Fitting a Helical Minibinder to a Desulfoferrodoxin Domain

A protein surface that mixes charged and nonpolar groups poses a chemical problem: a binder must cover the nonpolar parts without stripping water from charges it cannot pair. The site considered here, formed largely by loops and helices, belongs to the desulfoferrodoxin ferrous iron-binding domain-containing protein of Methermicoccus shengliensis. All structures and binding outcomes described are computed predictions, and none comes from an experiment.

The target sequence is: MVDAVLKKVNRPTGELNDFQKKHIPVIDAPERVRADEAFEVSVTVGEWVKHPNELGHFIEWIELYCGDVLLTRADLGPVLADPKVVFRIRLDESGTLRAVAKCNLHGVWESTKEIAVE

The starting minibinder, 94 residues long, is: GRLKRFLDEIFDELEAFLEEAIREKEAGLPINRREMVRLMNNLMDRLGKYRDFEAVKDLEKYLNELDDDIGRMSARELREMLRRARRLRRKARR

Structure prediction before any mutation:
Amino acid sequence: MVDAVLKKVNRPTGELNDFQKKHIPVIDAPERVRADEAFEVSVTVGEWVKHPNELGHFIEWIELYCGDVLLTRADLGPVLADPKVVFRIRLDESGTLRAVAKCNLHGVWESTKEIAVE
Amino acid sequence: GRLKRFLDEIFDELEAFLEEAIREKEAGLPINRREMVRLMNNLMDRLGKYRDFEAVKDLEKYLNELDDDIGRMSARELREMLRRARRLRRKARR
Repeated sequence: MVDAVLKKVNRPTGELNDFQKKHIPVIDAPERVRADEAFEVSVTVGEWVKHPNELGHFIEWIELYCGDVLLTRADLGPVLADPKVVFRIRLDESGTLRAVAKCNLHGVWESTKEIAVE
Repeated sequence: GRLKRFLDEIFDELEAFLEEAIREKEAGLPINRREMVRLMNNLMDRLGKYRDFEAVKDLEKYLNELDDDIGRMSARELREMLRRARRLRRKARR
């Protein structure tokens, strides 16, 4: 039997507990960017409440999307790679950045941030 | 009432898990990681309904600490966690 947390992408809202806070990816990006000009987006898991980073309990990967389009992905080794990644991307229209991260024990977690393209 | 019965069920599951984990550690066996994950995922989903209660907040914090550290806990440390769980249970019954 597979737990519900493992069967879905977790998108908790409202007041979060520590378990949710340590898993929710945090997007740091400009609110506004120029079309076709490169900019940086950082995604951190464990920003608010630290996530373990051990051989048996760690963040496996972080993906960044705009809408449904996968832009980039980082695969993380346990222990030696902390779950903070800086991506350099370009956009040509406004949209919703979606950061998606996987904990090897507690499933897949997502957050979003709106970004305006001028 | 409903909260008390709910919390009793949760503590029953938690204490049973910890008692078995202690036996496994003393026998040189690994902790049942699947059971820990099941416990964590299940309980966090259910506790949200009662989040305003102090006993629930205390239990969430306890469970998160256990989840974070259990992979490196000794039998002695697990026994301390069991004692902490029992203290939380007694506090919740008041």

The binder's second helix faces the target's Asp3, Val5, Phe19, Leu105 and His106, while its third runs past Asn17, Asp18, Lys22, His106, Pro52 and Glu54. Each round alters the best design so far, called the parent sequence. Substitutions always refer to the binder.

Round 1 tests N41K in the second helix, and predicted binding is weaker. The binder's Asn41 rests against the target's Asp3 and Val5 and hydrogen-bonds to His106. With lysine, the complex cannot be modelled reliably. Although a positive charge might seem to suit Asp3, the site may require a shorter side chain. The parent sequence stands.

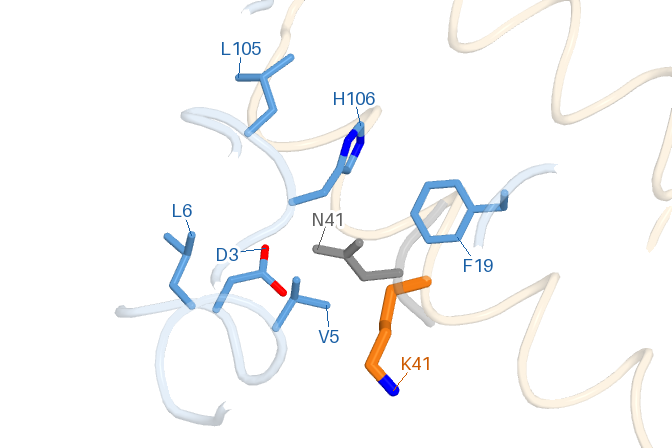
N41K near the target's Asp3, Val5 and His106, with the old side chain gray, the new one orange and target residues blue. Throughout, dashed lines are the polar contacts of just the one model drawn; some don't hold up in repeat predictions, and the text doesn't count them.

In round 2, G48Q, farther along that helix, is expected to enhance affinity. Glycine makes no steady contact, whereas glutamine reaches the target's Gln20 and forms a hydrogen bond. Glutamine also favors helices more than glycine does, which may contribute. The substitution enters the parent sequence.

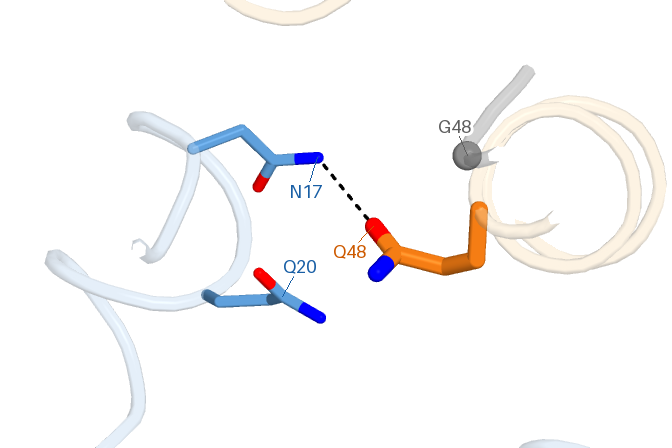
G48Q with the target's Asn17 and Gln20.

Round 3 places N64S in the third helix, and predicted binding is much weaker. The binder's Asn64 lies against the target's Asp18 and Lys22, hydrogen-bonding to the latter. The serine variant has no dependable bound structure, perhaps because the smaller side chain fills this space poorly. Asparagine stays.

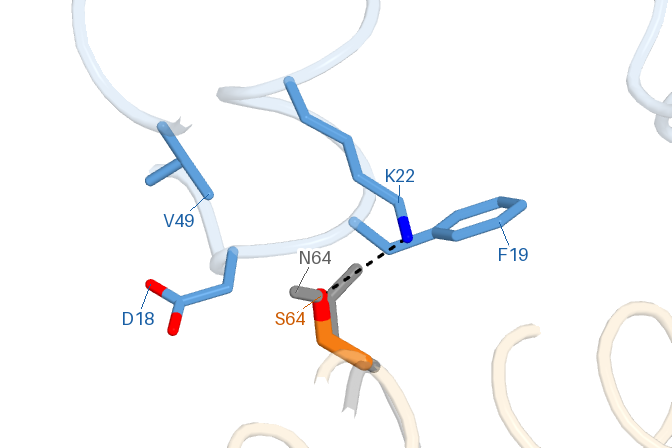
N64S beside the target's Asp18, Phe19 and Lys22.

With E54P in round 4, predicted binding is essentially unchanged. Neither glutamate nor proline at this third-helix position touches the target steadily, although the binder's Met40 loses contact with the target's His106. Proline often disrupts helices but appears tolerated here. It is not adopted in this round.

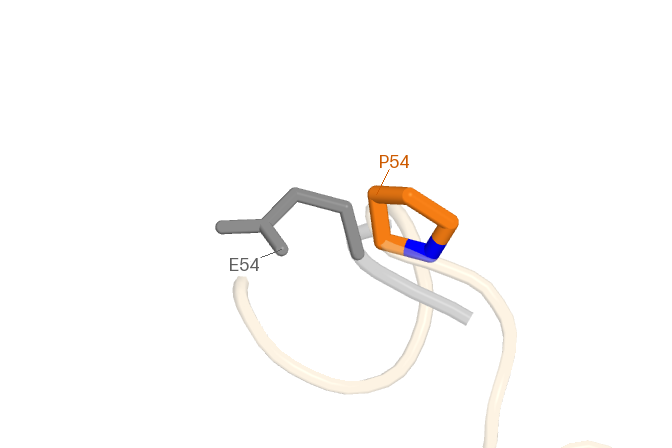
E54P, with no target residue close enough to be drawn.

Round 5 combines N41D, D52K and E60Q, which together are expected to enhance affinity. In the second helix, Asp41 keeps the hydrogen bond to the target's His106 but leaves Asp3 and Val5. In a binder loop, Lys52 makes no steady contact but replaces an aspartate close to the target's like-charged Glu15. In the third helix, Gln60 still touches the target's Asn17, without the former hydrogen bond. The binder's Val37 also gains contact with His106. Relief of repulsion is a plausible explanation, though no single substitution can be credited. All three carry forward.

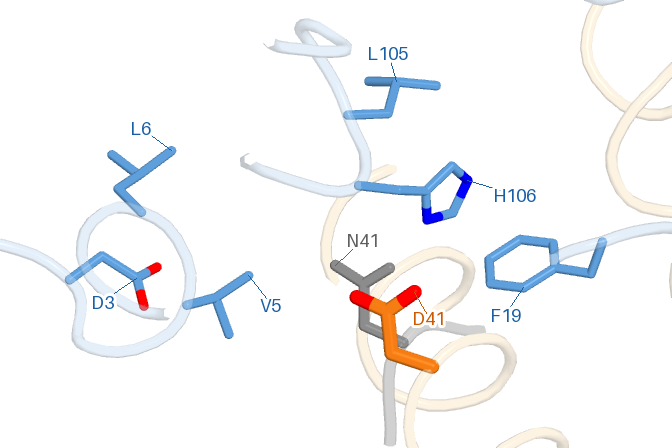
N41D among the target's Asp3, Val5, Phe19 and His106.

Round 6 brings R33G, V37I and D67M, and predicted binding is far weaker. In the parent's second helix, Arg33 and Val37 both touch the target's Leu105. In the third, Asp67 forms a salt bridge with the target's Lys22 and a hydrogen bond with His106, neither of which methionine can reproduce. The variant yields no reliable complex, and crowding by isoleucine or loosening by glycine could share the blame. The set is discarded.

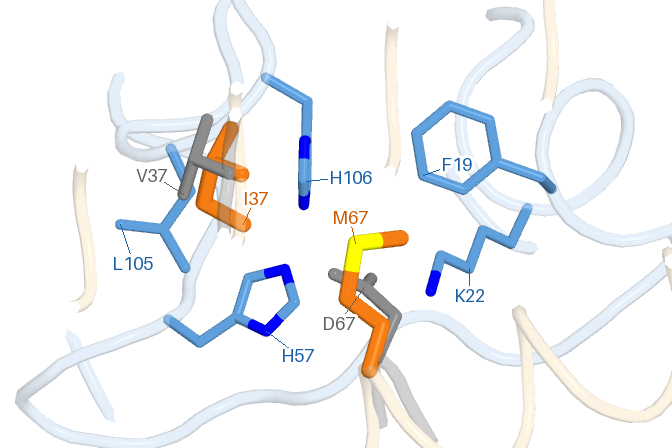
V37I and D67M laid onto the earlier design's pose, near the target's Lys22, Leu105 and His106.

The substitutions of round 7, D41E, M44W and D67E, are expected to reduce affinity sharply. The binder's Asp41 and Asp67 both hydrogen-bond to the target's His106, while Met44, in the second helix, covers Phe19. No trustworthy arrangement emerges for the variant. Charges are preserved but every replacement is larger, suggesting a problem of fit that cannot be traced to one position. None is kept.

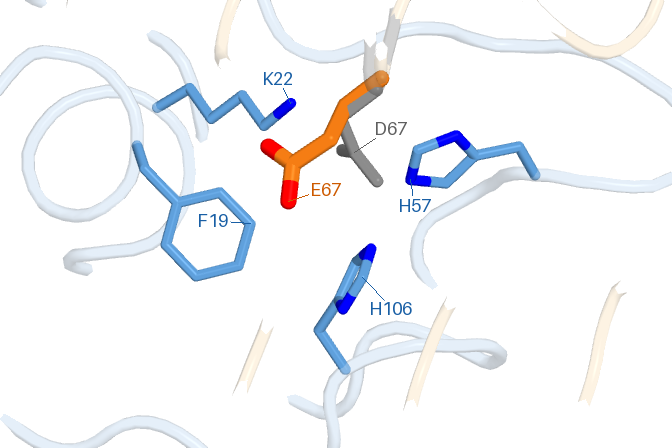
D67E laid onto the earlier design's pose, with the target's Lys22, His57 and His106.

M44K alone, in round 8, makes predicted binding much weaker. The binder's methionine offers a flexible, nonpolar surface to the ring of the target's Phe19; with lysine, the binder's placement becomes uncertain. The two side chains are similar in length, so the likely cost is burying a charge. Met44 remains.

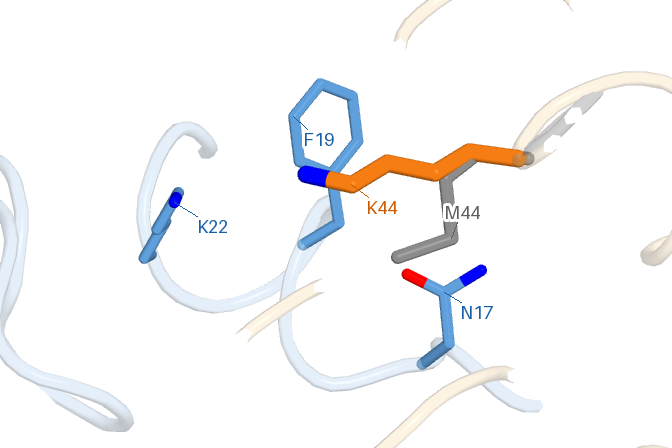
M44K laid onto the earlier design's pose, near the target's Asn17, Phe19 and Lys22.

For round 9 the substitutions are R33Y, D67L and R72T, and a large reduction in affinity is expected. They replace the arginine beside the target's Leu105, the aspartate linking Lys22 and His106, and a third-helix arginine that pairs with the target's Glu54. The resulting complex is too uncertain to interpret. Losing salt bridges is a reasonable explanation, but the effects cannot be separated. The parent sequence is retained.

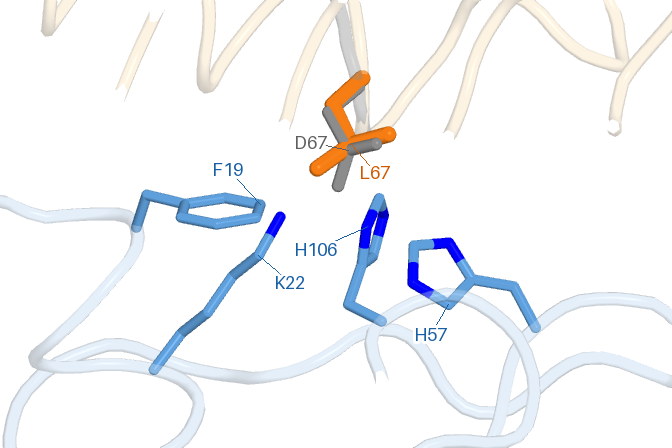
D67L laid onto the earlier design's pose, with the target's Phe19, Lys22 and His106.

Round 10 returns to N64S on the current parent sequence, and predicted binding is weaker. This time a complex can be modelled. Serine hydrogen-bonds to the target's Lys22, including through backbone, but lacks asparagine's close fit against Asp18 and Lys22. Meanwhile the binder's Asp41 trades its bond to the target's His106 for a salt bridge with Lys8. Hydrogen bonding alone seems insufficient at position 64, and asparagine is kept.

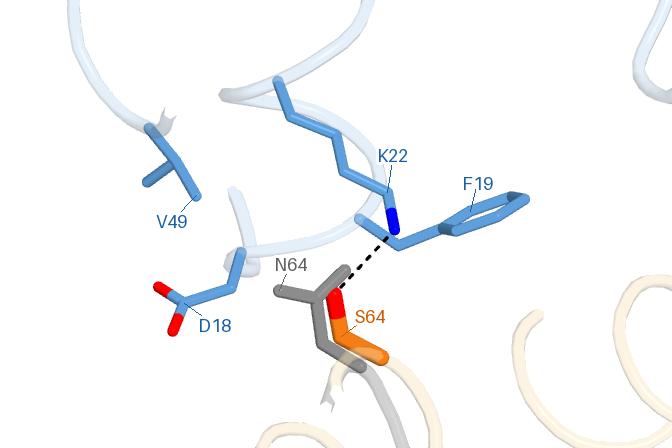
N64S with the target's Asp18, Lys22 and Val49.

In round 11, V37A is expected to enhance affinity. Valine at this second-helix position touches the target's Leu105 and His106. Alanine touches only Leu105, and the binder's Asp41 now settles against His106. A smaller side chain may let the helix seat better, a reading consistent with the isoleucine variant of round 6. Ala37 joins the parent sequence.

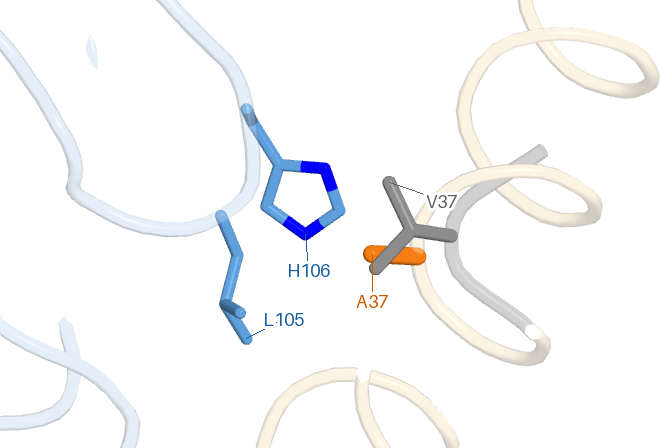
V37A beside the target's Leu105 and His106.

Predicted binding is stronger with R51S, the substitution of round 12. This binder loop arginine only grazes the target's Glu15, and serine has no steady contact. The hydrogen bond from the binder's Gln48 to the target's Gln20, which had lapsed, reappears. Contacts at position 51 do not explain the gain, which may be indirect. Serine is carried forward.

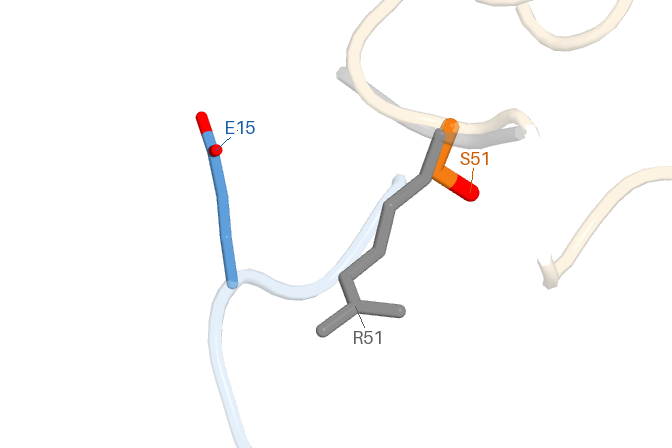
R51S and the target's Glu15.

Round 13 joins R33L, M40V and E54P, and the combination is expected to enhance affinity. The binder's Arg33, by now paired with the target's Glu54, gives way to a leucine nestled against Gly56 and Leu105. Val40, also in the second helix, preserves methionine's contacts with the target's Phe19 and His106, while the binder's Pro54 stays clear of the target. Better nonpolar packing may be responsible, but neither leucine nor valine is tested alone. All three enter the parent sequence.

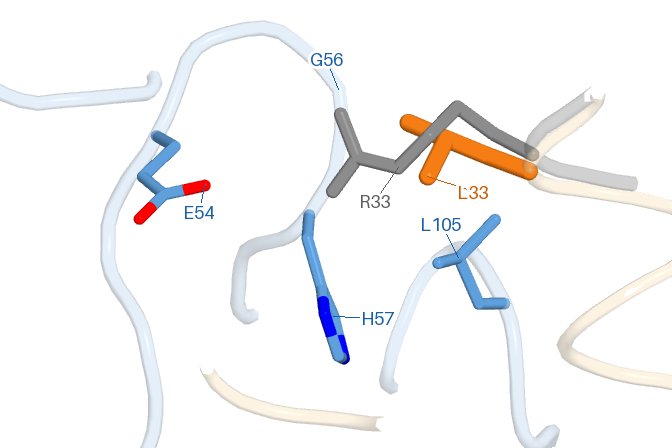
R33L with the target's Glu54, Gly56, His57 and Leu105.

Round 14 introduces D68F in the third helix, and predicted binding is weaker. Aspartate forms a salt bridge with the target's Lys22 and touches Pro52. Phenylalanine spreads across Lys50, His51 and Pro52 but gives up the charge pair, and the binder's Gln60 loses the target's Asn17. The added surface apparently fails to repay these losses, so Asp68 stays.

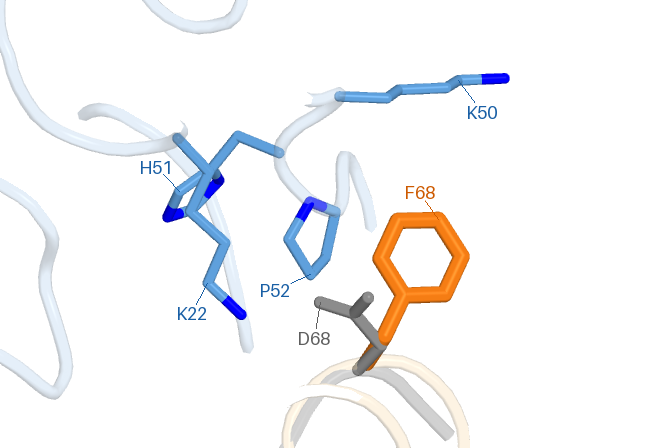
D68F near the target's Lys22, Lys50, His51 and Pro52.

R72Y, in round 15, is expected to leave affinity about the same. Tyrosine leans against the target's Glu54 in place of arginine's salt bridge, and the binder's Gln60 again parts from the target's Asn17. This charge pair seems replaceable, perhaps because water weakens exposed salt bridges. The parent sequence keeps arginine.

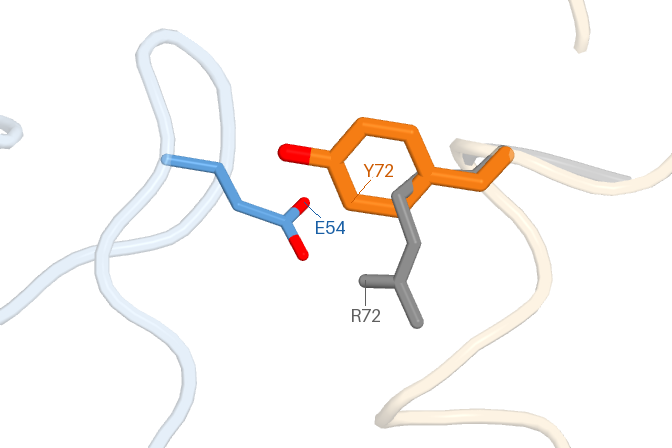
R72Y beside the target's Glu54.

Round 16 makes R34E, R38E and N64D, which are expected to reduce affinity. In the second helix, Arg34 hydrogen-bonds to the backbone of the target's Asn104 and touches Leu105, while Arg38 pairs with Asp3. Neither glutamate holds a steady contact. The binder's Asp64 retains asparagine's fit against the target's Asp18, Phe19 and Lys22 and gains a salt bridge with Lys22, but brings negative charge close to Asp18. Lost contacts and repulsion may both matter. The set is dropped.

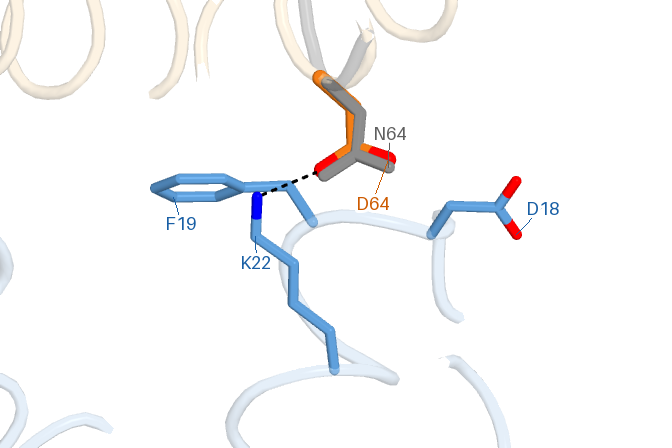
N64D with the target's Asp18, Phe19 and Lys22.

With L33P, M36H and N64D in round 17, predicted binding is far weaker. Proline merely brushes the target's Leu105, where leucine covers both it and Gly56, and it may distort the second helix. Nearby, the binder's His36 is as marginal to Leu105 as methionine is. Asp64 again meets both attraction from the target's Lys22 and repulsion from Asp18. Individual costs are unresolved, and the parent sequence stands.

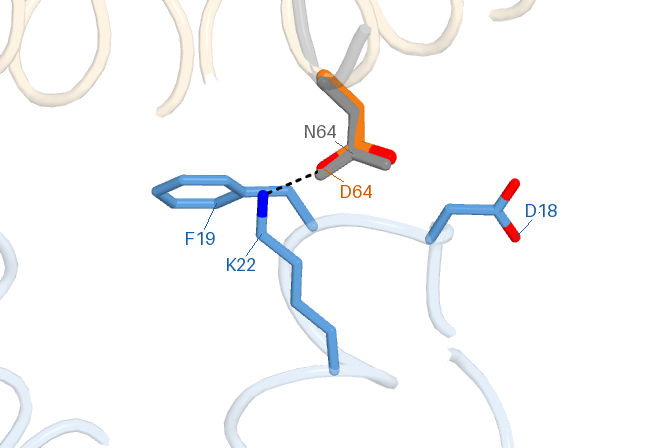
N64D next to the target's Asp18, Phe19 and Lys22.

Round 18 tests L33R, M36L and N64R, and affinity is expected to fall steeply. The substitutions remove the leucine against the target's Gly56 and Leu105, alter a marginal contact with Leu105, and put a long, positive side chain where asparagine bonds to Lys22. No credible complex results. Earlier parents accommodate Arg33, so crowding and repulsion at position 64 are plausible, though unproven. None is adopted.

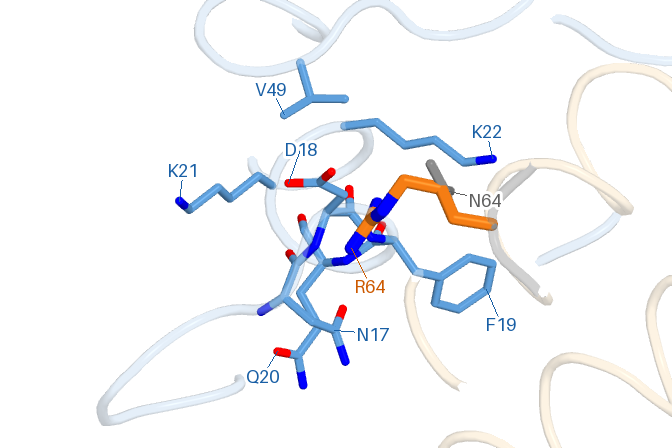
N64R laid onto the earlier design's pose, near the target's Asp18, Phe19 and Lys22.

The best design overall is the parent sequence established in round 13, carrying R33L, V37A, M40V, N41D, G48Q, R51S, D52K, E54P and E60Q. Its interface is modelled with confidence, and its predicted binding is far stronger than that of the starting design.

Its sequence is: GRLKRFLDEIFDELEAFLEEAIREKEAGLPINLREMARLVDNLMDRLQKYSKFPAVKDLQKYLNELDDDIGRMSARELREMLRRARRLRRKARR

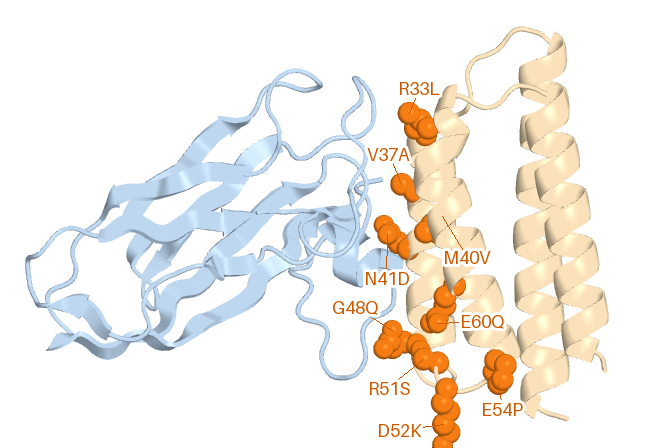
The final complex, with the target pale blue, the binder pale orange and side chains that differ from the start as orange spheres.

The predictions favor a binder that covers the target's Phe19 and Leu105 with modest nonpolar side chains: leucine at position 33, alanine at 37, valine at 40 and methionine at 44. They favor short polar groups around the target's His106 and Lys22, supplied by Asp41, Asn64, Asp67 and Asp68. The evidence for Asp67 is indirect, since its replacements always come with other substitutions. Around this center, the binder's Arg34 reaches the target's Asn104 backbone, Arg38 pairs with Asp3, Gln48 bonds to Gln20, Lys57 pairs with Glu15 and Gln60 touches Asn17. Position 72 accepts arginine or tyrosine.

The predictions disfavor lysine at 41 or 44, serine at 64 and phenylalanine at 68. Less directly, they caution against enlarging 37 or 67 and against placing acidic groups near the target's Asp3, Glu15 or Asp18. In these models, the site rewards side chains matched in length and charge more than added bulk.